A minibinder and its mutants at the surface of LpoB

The starting design is a 73-residue, three-helix minibinder that lies against a surface formed largely of loops on its target, the penicillin-binding protein activator LpoB from Gammaproteobacteria. All structures and effects on binding described here are computed rather than measured.

Target sequence: MLLTTVSLLTYGHQKNKFFSNLPTNELVQMPPKFKYINWEASLSPLVNNMMLVDGIRKNSLLLVNTIKNNTNGSLKSGQATTMLRSLIAAANSEKFTLIRVDTIKSARINLGLSYEDSLESRSKAIALARYLKAQYVLYSTANGDIKKPELDMQLMLVNTGEIVWDGKGIIIYSK

Starting design: MFKFNKSLSDEQKDAQARAEIDELKSKGIMSDKEYEFFDKLVKKFDSGFMPDEELEWYLNRFLKQKEAEALAQ

Here is the predicted structure of the unmutated complex.
């Protein structure tokens, strides 16, 4: 039911009453303190350790798969993956050449893969990597409770499926 | 109750959030002033400066308030 009552004396009260229940209007009803994930701090130790792996030929093509959310909550997986890609690029350009995001996107479309399909399993990540002619695929998951999730990362050699490096880490929240 | 599907991409979540507030506006549930507020929140969410749970909290608080107002009248 819409209230259409309009007088100069009451219009502000109706709007103010609603806004007083939102953080923009009242300090008494502040939302719970929501913590932000610090993806740089969370991913940096793992990337640094991965880049120590021996035996990778110069400029090997790497598919960085989107970080899979296996938690009981919601994550901005795209932002996380963008940070992951940035950290890899900054750490050492001699080991890997990253397959471009737009190329990955086109490949998923050409293969009829939805966003979820490419994330469901290591085997689907390897299939995408083979289509893209990548030599390595980085398969990453965030696991557990959203309040204390853990990262699991696996660098896989595409032609054999061998895990040539893995690492586990904690996700660090900002204040 | 509004809840993001955790399997959605960031882009799909942005679209879901925008569609939700636009629908509430078109149904007359959300006023012009309320939509102005939520439009700013959705823009912040799209830019990546808001956790998913925070936008869910705001929308669910709004929906609960509207449900309570309807029951009171």
């Amino acid at each position: 039911m819409l209230l259409t009552t309009v007088s100069l004396l009451t219009y502000g009260h109706q709007k103010n009453k609603f806004f007083s229940n939102l953080p923009t209007n009242e300090l008494v009803q502040m939302p719970p303190k929501f913590k932000y994930i610090n993806w740089e701090a969370s991913l940096s130790p793992l990337v640094n350790n991965m880049m120590l792996v021996d035996g990778i030929r110069k400029n090997s093509l790497l598919l960085v798969n989107t970080i899979k959310n296996n938690t009981n909550g919601s994550l901005k997986s795209g932002q996380a993956t963008t940070m992951l890609r940035s950290l890899i690029a900054a750490a050492n350009s001699e080991k890997f050449t990253l397959i471009r995001v737009d190329t990955i996107k086109s490949a998923r479309i050409n293969l009829g893969l939805s966003y979820e399909d490419s994330l469901e399993s290591r085997s689907k990540a390897i299939a995408l990597a083979r289509y893209l002619k990548a030599q390595y695929v980085l398969y990453s998951t965030a696991n557990g409770d959203i309040k204390k999730p853990e990262l699991d990362m696996q660098l896989m050699l595409v032609n054999t499926g061998e895990i040539v490096w893995d690492g586990k880490g904690i996700i660090i929240y900002s204040k | 109750m509004f809840k993001f599907n955790k399997s959605l991409s960031d882009e799909q979540k942005d679209a879901q959030a925008r569609a939700e507030i636009d629908e509430l506006k078109s149904k007359g549930i959300m006023s012009d002033k309320e939509y102005e507020f939520f439009d700013k929140l959705v823009k912040k969410f799209d830019s990546g400066f808001m956790p998913d749970e925070e936008l869910e909290w705001y929308l669910n608080r709004f929906l609960k308030q509207k449900e309570a107002e309807a029951l009171a009248q």

The binder's first helix presents Asp10 and Lys13 to the target segment running from Ser74 to Gln79, which binder Phe45 and Asp52 also reach. On the third helix, Trp57 rests against target Pro23, Pro31, Pro32 and Phe34. Each mutant is made from, and compared with, the best design so far, called the baseline.

The first mutant changes aspartate 10 to tryptophan and glutamate 34 to leucine. Asp10 hydrogen-bonds to the backbone of target Ser77, Gly78 and Gln79, while Glu34 has no persistent contact. The pair is predicted to destabilize the complex greatly, and no reliable pose emerges. A carboxylate suits the exposed amides at the start of a target helix, so losing Asp10 is the likelier cause.

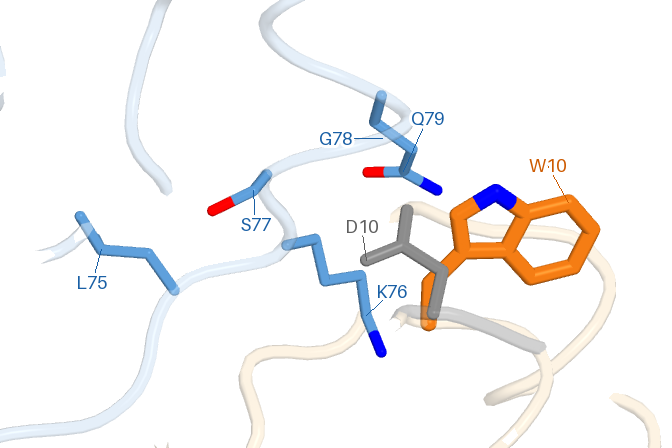
Aspartate 10 to tryptophan, overlaid on the baseline pose beside target Leu75 to Gln79, with the old side chain gray, the new one orange and target residues blue. Here and below, any dashes link polar atoms that lie close in one sampled model; the description keeps to bonds found in a majority of the models.

The next mutant combines lysine 6 to arginine, glutamate 54 to aspartate and phenylalanine 62 to glutamine. Lys6 hydrogen-bonds to the backbone of target Thr71, Glu54 lies against target Phe34, and Phe62 has no regular partner. By prediction, this binder may well bind the target less avidly. Its placement is uncertain, but even charge-preserving mutations alter reach and could disturb either contact.

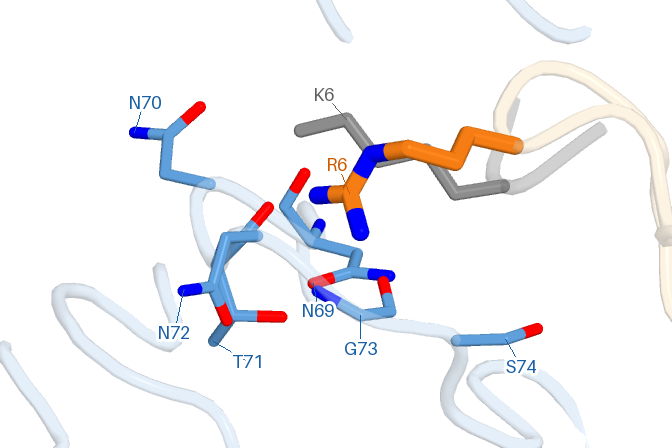
Lysine 6 to arginine, overlaid on the baseline pose near target Asn69 to Ser74.

Lysine 13 to glycine is paired with glutamate 34 to leucine. Of the two original residues, only Lys13 engages the target consistently, hydrogen-bonding to its Ser74 and the backbone of its Leu75. If the binder takes on both mutations, its engagement is expected to be impaired. No dependable structure results, though glycine would remove those bonds and may also loosen the first helix.

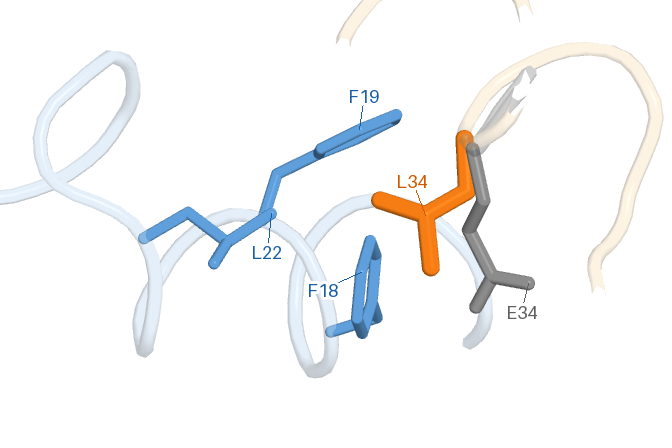
Glutamate 34 to leucine, overlaid on the baseline pose with target Phe18, Phe19 and Leu22.

Another mutant carries leucine 8 to tyrosine, serine 9 to aspartate and lysine 33 to glutamate. Leu8 grazes target Glu116, Ser9 rests on target Tyr115, and Lys33 makes no lasting contact. With these mutations, the modelled complex seems more loosely bound, and its geometry is unresolved. An acid at position 9 might be repelled by target Glu116.

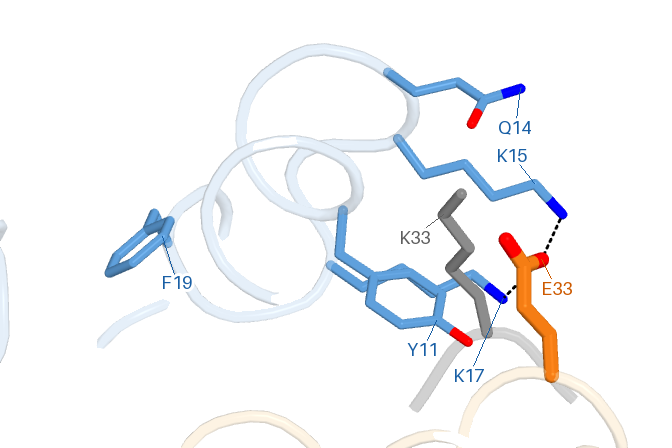
Lysine 33 to glutamate, shown with target Tyr11, Gln14, Lys15, Lys17 and Phe19.

Lysine 13 to methionine and glutamate 54 to valine alter the residues that meet target Ser74 and Leu75 in one patch and target Phe34 in another. Following these mutations, the complex shows severely impaired predicted binding, with no trustworthy pose. Methionine cannot donate lysine's hydrogen bonds, and valine is short and a poorer helix former, so either could contribute.

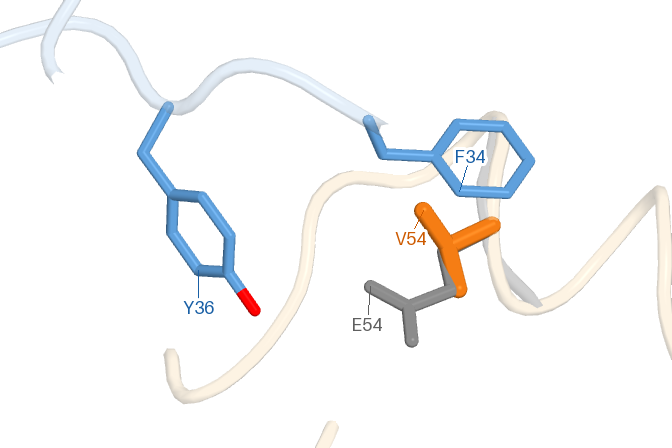
Glutamate 54 to valine, overlaid on the baseline pose beside target Phe34 and Tyr36.

Lysine 33 to glutamate next accompanies glutamine 65 to serine. Lys33 lacks a regular partner, whereas Gln65 touches and hydrogen-bonds to target Asn21. The combination is computed to destabilize the complex. The binder cannot be placed securely, but serine may be too short to span the gap that glutamine bridges.

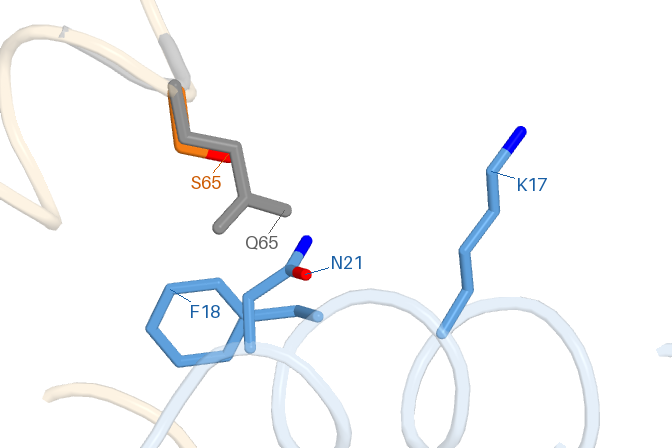
Glutamine 65 to serine, overlaid on the baseline pose near target Lys17, Phe18 and Asn21.

Proline 51 to valine and glutamate 54 to histidine replace residues that lean on target Tyr36 and Phe34, respectively. The prediction is that this binder may well hold the target less avidly, in no well-defined orientation. Proline both stacks well on aromatic rings and restrains the backbone, and valine may serve less well in each role.

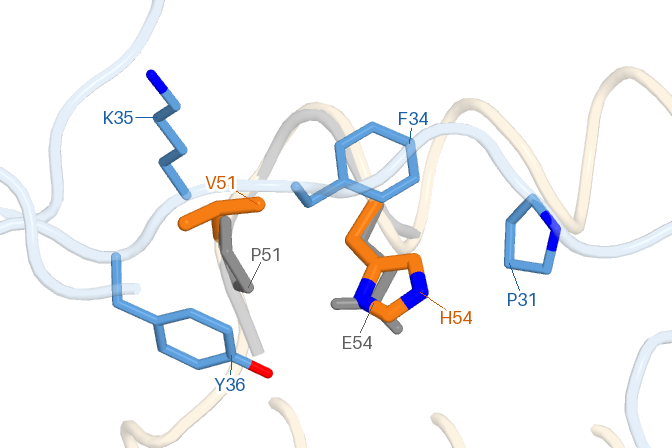
Proline 51 to valine and glutamate 54 to histidine, overlaid on the baseline pose with target Pro31, Phe34, Lys35 and Tyr36.

A further mutant joins serine 7 to asparagine, aspartate 52 to asparagine and arginine 61 to lysine. Asp52 hydrogen-bonds to target Ser74 and forms a salt bridge with target Lys76, while Ser7 and Arg61 only brush target Glu116 and Leu22, respectively. If the binder adopts all three, its modelled engagement will likely be impaired. No firm pose is available, but neutralizing Asp52 forfeits the salt bridge, a plausible cost.

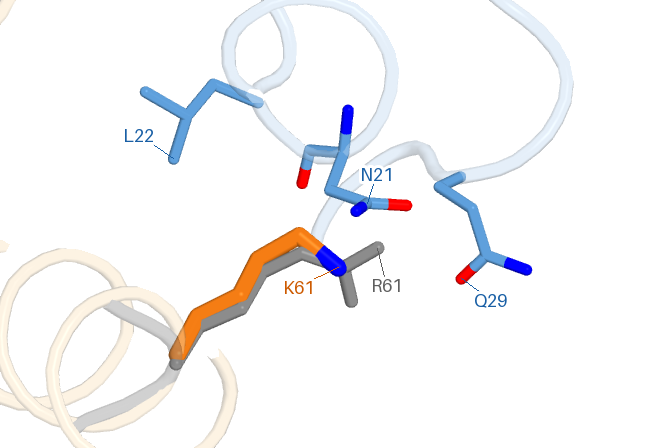
Arginine 61 to lysine, overlaid on the baseline pose near target Asn21, Leu22 and Gln29.

Serine 9 to aspartate and arginine 61 to lysine are then combined, at the contact with target Tyr115 and the marginal one with target Leu22. The computed complex seems far more loosely bound and has no settled arrangement. Each mutation also occurs in an earlier mutant that loses less, and the contacts do not explain the difference.

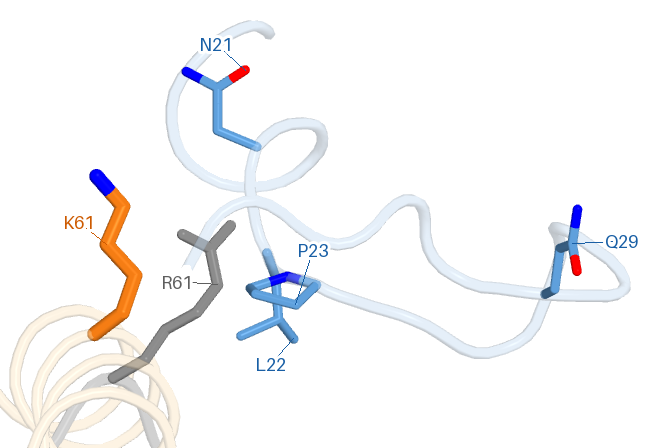
Arginine 61 to lysine, shown with target Asn21, Leu22, Pro23 and Gln29.

Leucine 8 to isoleucine, methionine 50 to glutamate and arginine 61 to tyrosine all affect light contacts: Leu8 with target Glu116, Met50 with target Tyr36 and Lys76, and Arg61 with target Leu22. Following these mutations, predicted binding is greatly impaired and the pose is indeterminate. Such faint contacts do not account for so large a loss.

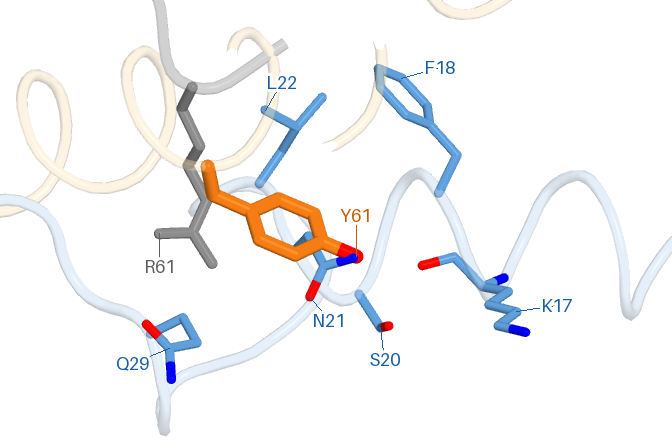
Arginine 61 to tyrosine, overlaid on the baseline pose with target Phe18, Asn21, Leu22 and Gln29.

The next combination is aspartate 10 to leucine, serine 31 to tyrosine and glutamate 54 to phenylalanine. Asp10 bonds to the target backbone from Ser77 to Gln79, Ser31 has no stable contact, and Glu54 meets target Phe34. Together the mutations are predicted to destabilize the complex severely, leaving no credible pose. Leucine, like tryptophan, cannot accept hydrogen bonds through its side chain, which again implicates position 10 without isolating it.

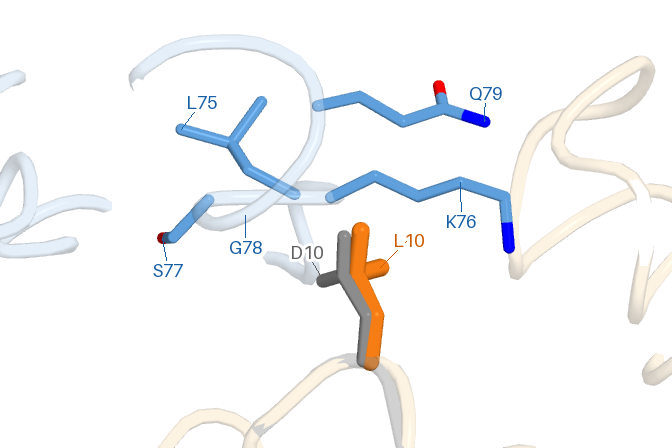
Aspartate 10 to leucine, overlaid on the baseline pose beside target Leu75 to Gln79.

Glutamate 34 to methionine comes with aspartate 52 to tyrosine. Glu34 has no consistent partner, while Asp52 engages target Ser74 and Lys76. With this pair, the modelled binder may well bind less avidly. Its position is unclear, although a bulky neutral ring seems a poor substitute for a small acid in this polar site.

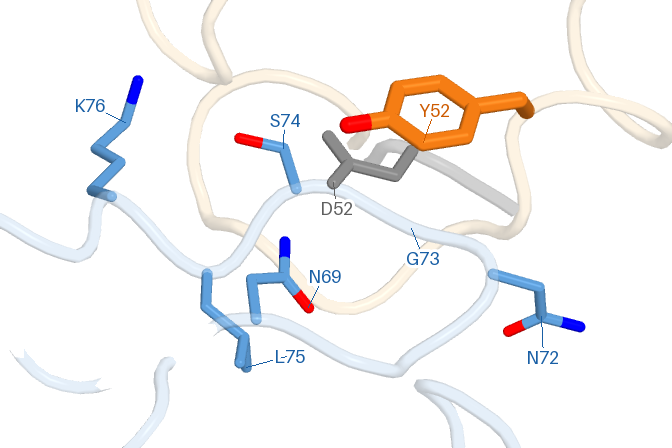
Aspartate 52 to tyrosine, shown with target Asn69 and Asn72 to Lys76.

Phenylalanine 45 to tyrosine, phenylalanine 49 to lysine and arginine 61 to glutamine are made together. Phe45 lies against target Lys76, the backbone of Phe49 hydrogen-bonds to target Tyr36, and Arg61 skims target Leu22. If the binder takes on these mutations, its engagement is expected to be enhanced, and this mutant becomes the baseline.

The pose shifts. Tyr45 stays against target Lys76 and adds a backbone hydrogen bond to it, Lys49 has no persistent contact, and Gln61 settles on target Phe18. Elsewhere, binder Phe38 reaches target Phe19, binder Tyr58 moves from target Pro23 to Pro31, and binder Gln65 bonds to the backbone of target Phe18. Fuller coverage of the target's aromatic loop may explain the gain, though no single mutation can be credited.

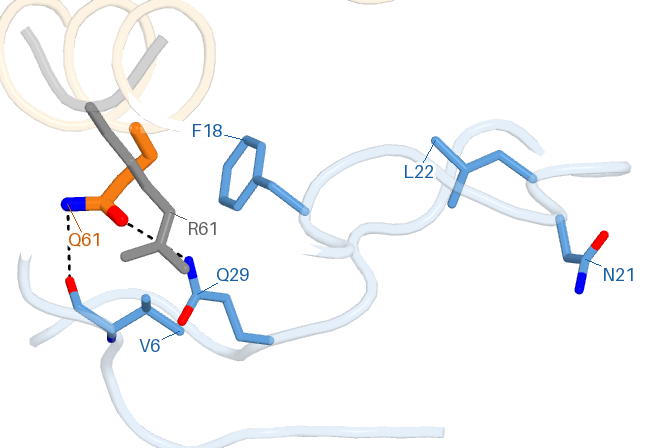
Arginine 61 to glutamine, shown with target Val6, Phe18, Asn21, Leu22 and Gln29.

On this baseline, aspartate 46 to asparagine is paired with glutamate 54 to aspartate. Asp46 lightly touches target Lys76, and Glu54 rests on target Phe34. The predicted complex seems much more loosely bound, without a reliable pose, and the baseline stands. Shortening residue 54 may weaken its packing, while neutralizing residue 46 may reduce attraction to the target lysine.

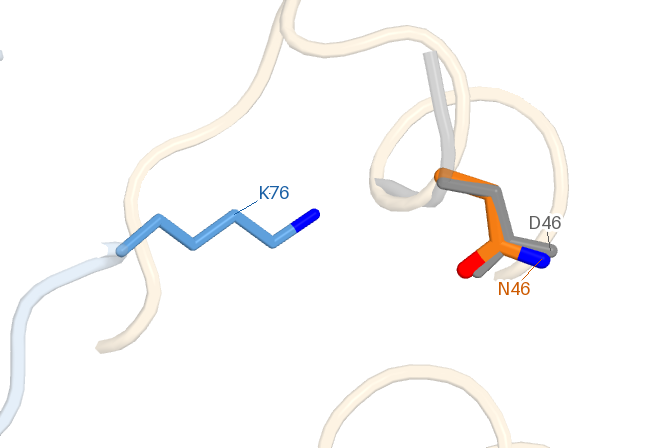
Aspartate 46 to asparagine, overlaid on the baseline pose beside target Lys76.

Phenylalanine 4 to tyrosine and glutamate 53 to arginine replace a residue that grazes target Ser74 and one that lies on target Phe34. Following these mutations, the complex shows essentially unchanged predicted binding, and neither is carried forward. Tyr4 remains peripheral, while Arg53 keeps the contact with target Phe34 and extends to target Ile146. The binder also shifts, and its Lys6 loses packing against target Gly73 and Ser74, so gain and loss may cancel.

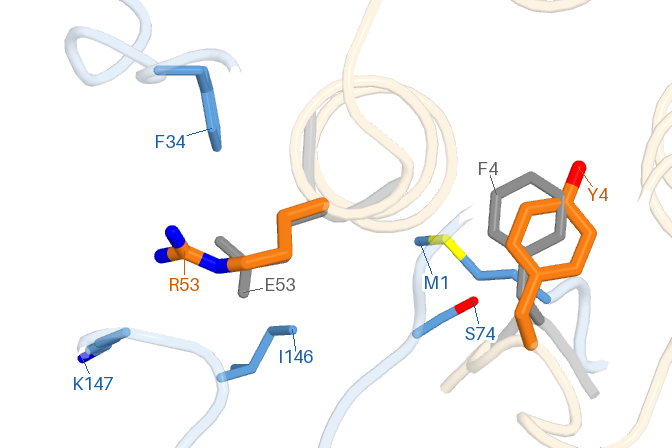
Glutamate 53 to arginine and phenylalanine 4 to tyrosine, shown with target Phe34, Ser74, Ile146 and Lys147.

Glycine 48 to threonine is combined with glutamine 65 to leucine. In the baseline, Gly48 sits at the edge of target Lys76 and Gln79, while Gln65 lies along target Lys17 to Phe19 and bonds to the backbone of Phe18 and Phe19 there. The pair is predicted to stabilize the complex, and this mutant becomes the baseline.

In an altered pose, Thr48 makes backbone hydrogen bonds to target Lys76 and Gln79, and Leu65 meets target Leu2, Thr5 and Asn25. Binder Asp14 loses its salt bridge with target Lys76, and binder Phe37 and Phe38 leave target Phe19. The new contacts presumably outweigh these losses, but each mutation's share is unknown.

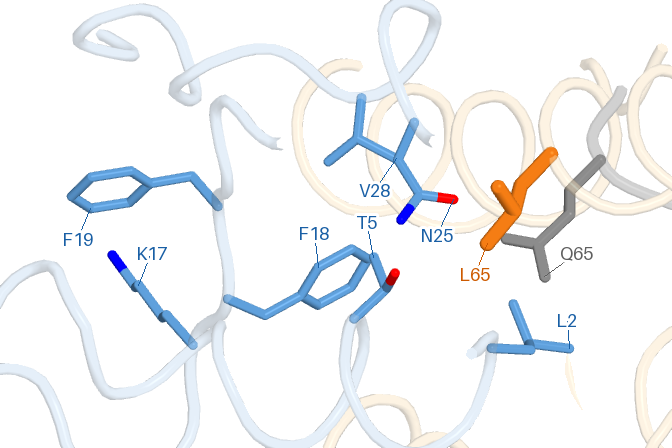
Glutamine 65 to leucine, shown with target Leu2, Thr5, Lys17 to Phe19 and Asn25.

Aspartate 46 to glutamate is then made with leucine 65 to glutamine. Asp46 now has no regular contact, and Leu65 sits against target Leu2, Thr5 and Asn25. By prediction, this binder may well bind the target more avidly, and both mutations are kept.

The pose moves again. Glu46 just reaches target Lys76, and Gln65 regains its packing and hydrogen bonds at target Phe18 and Phe19. Binder Ser7 meets target Glu116, binder Asp14 recovers its salt bridge, and binder Phe37 returns to target Phe19, although Thr48 gives up its backbone bonds. Glutamine probably suits the exposed backbone of this target loop. Because opposite exchanges at position 65 each accompany a predicted gain, however, their partners at 48 and 46 may matter as much or more.

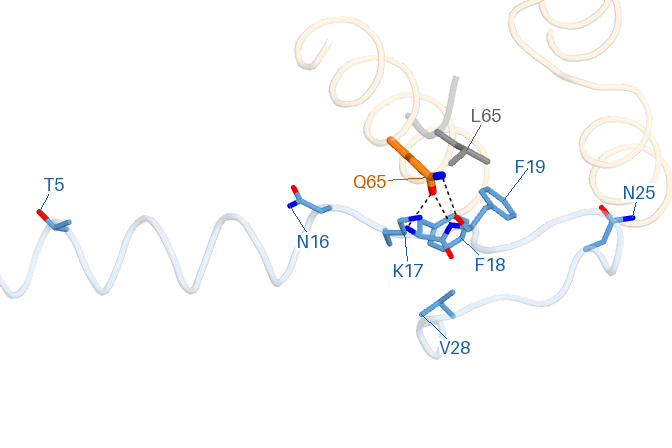
Leucine 65 to glutamine, shown with target Thr5, Asn16 to Phe19 and Asn25.

This last mutant is the best overall, with predicted binding far better than that of the starting design. It carries phenylalanine 45 to tyrosine, aspartate 46 to glutamate, glycine 48 to threonine, phenylalanine 49 to lysine and arginine 61 to glutamine.

Final design: MFKFNKSLSDEQKDAQARAEIDELKSKGIMSDKEYEFFDKLVKKYESTKMPDEELEWYLNQFLKQKEAEALAQ

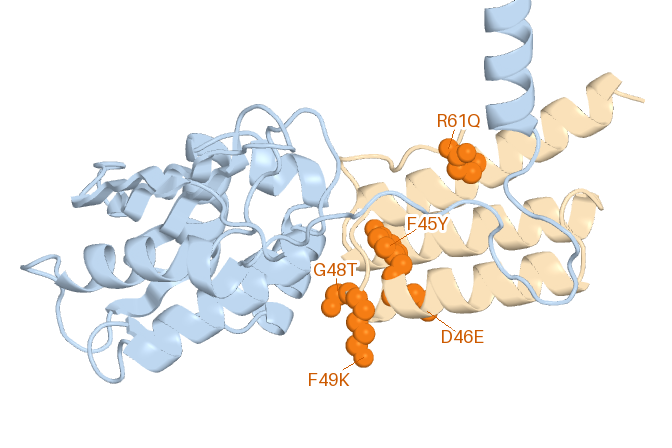
The whole final complex, with the target pale blue, the binder pale orange and side chains that differ from the start as orange spheres.

Against LpoB, the predictions favor polar partners for the target segment from Ser74 to Gln79. On the binder, these are a small acid at position 10 for the backbone amides, a lysine at 13 and an aspartate at 52 for target Ser74 and Leu75, and an acid at 14 with an aromatic ring at 45 for target Lys76. They also favor broad aromatic cover of the target's nonpolar loops. Binder Trp57 and Tyr58 lie on target Phe18 and Pro31, and binder Phe37, Phe38 and Phe62 gather around target Phe19, with glutamines at 61 and 65 alongside. Binder Pro51 and Glu54 complete the interface at target Tyr36 and Phe34, while position 53 appears to accept a long side chain of either charge.

The predictions disfavor mutants that put hydrophobic residues at binder position 10, remove the amine at 13 or the charge at 52, introduce aspartate at 9, or replace Glu54, even with aspartate. Since every mutant carries more than one mutation, these preferences are inferences from recurring patterns.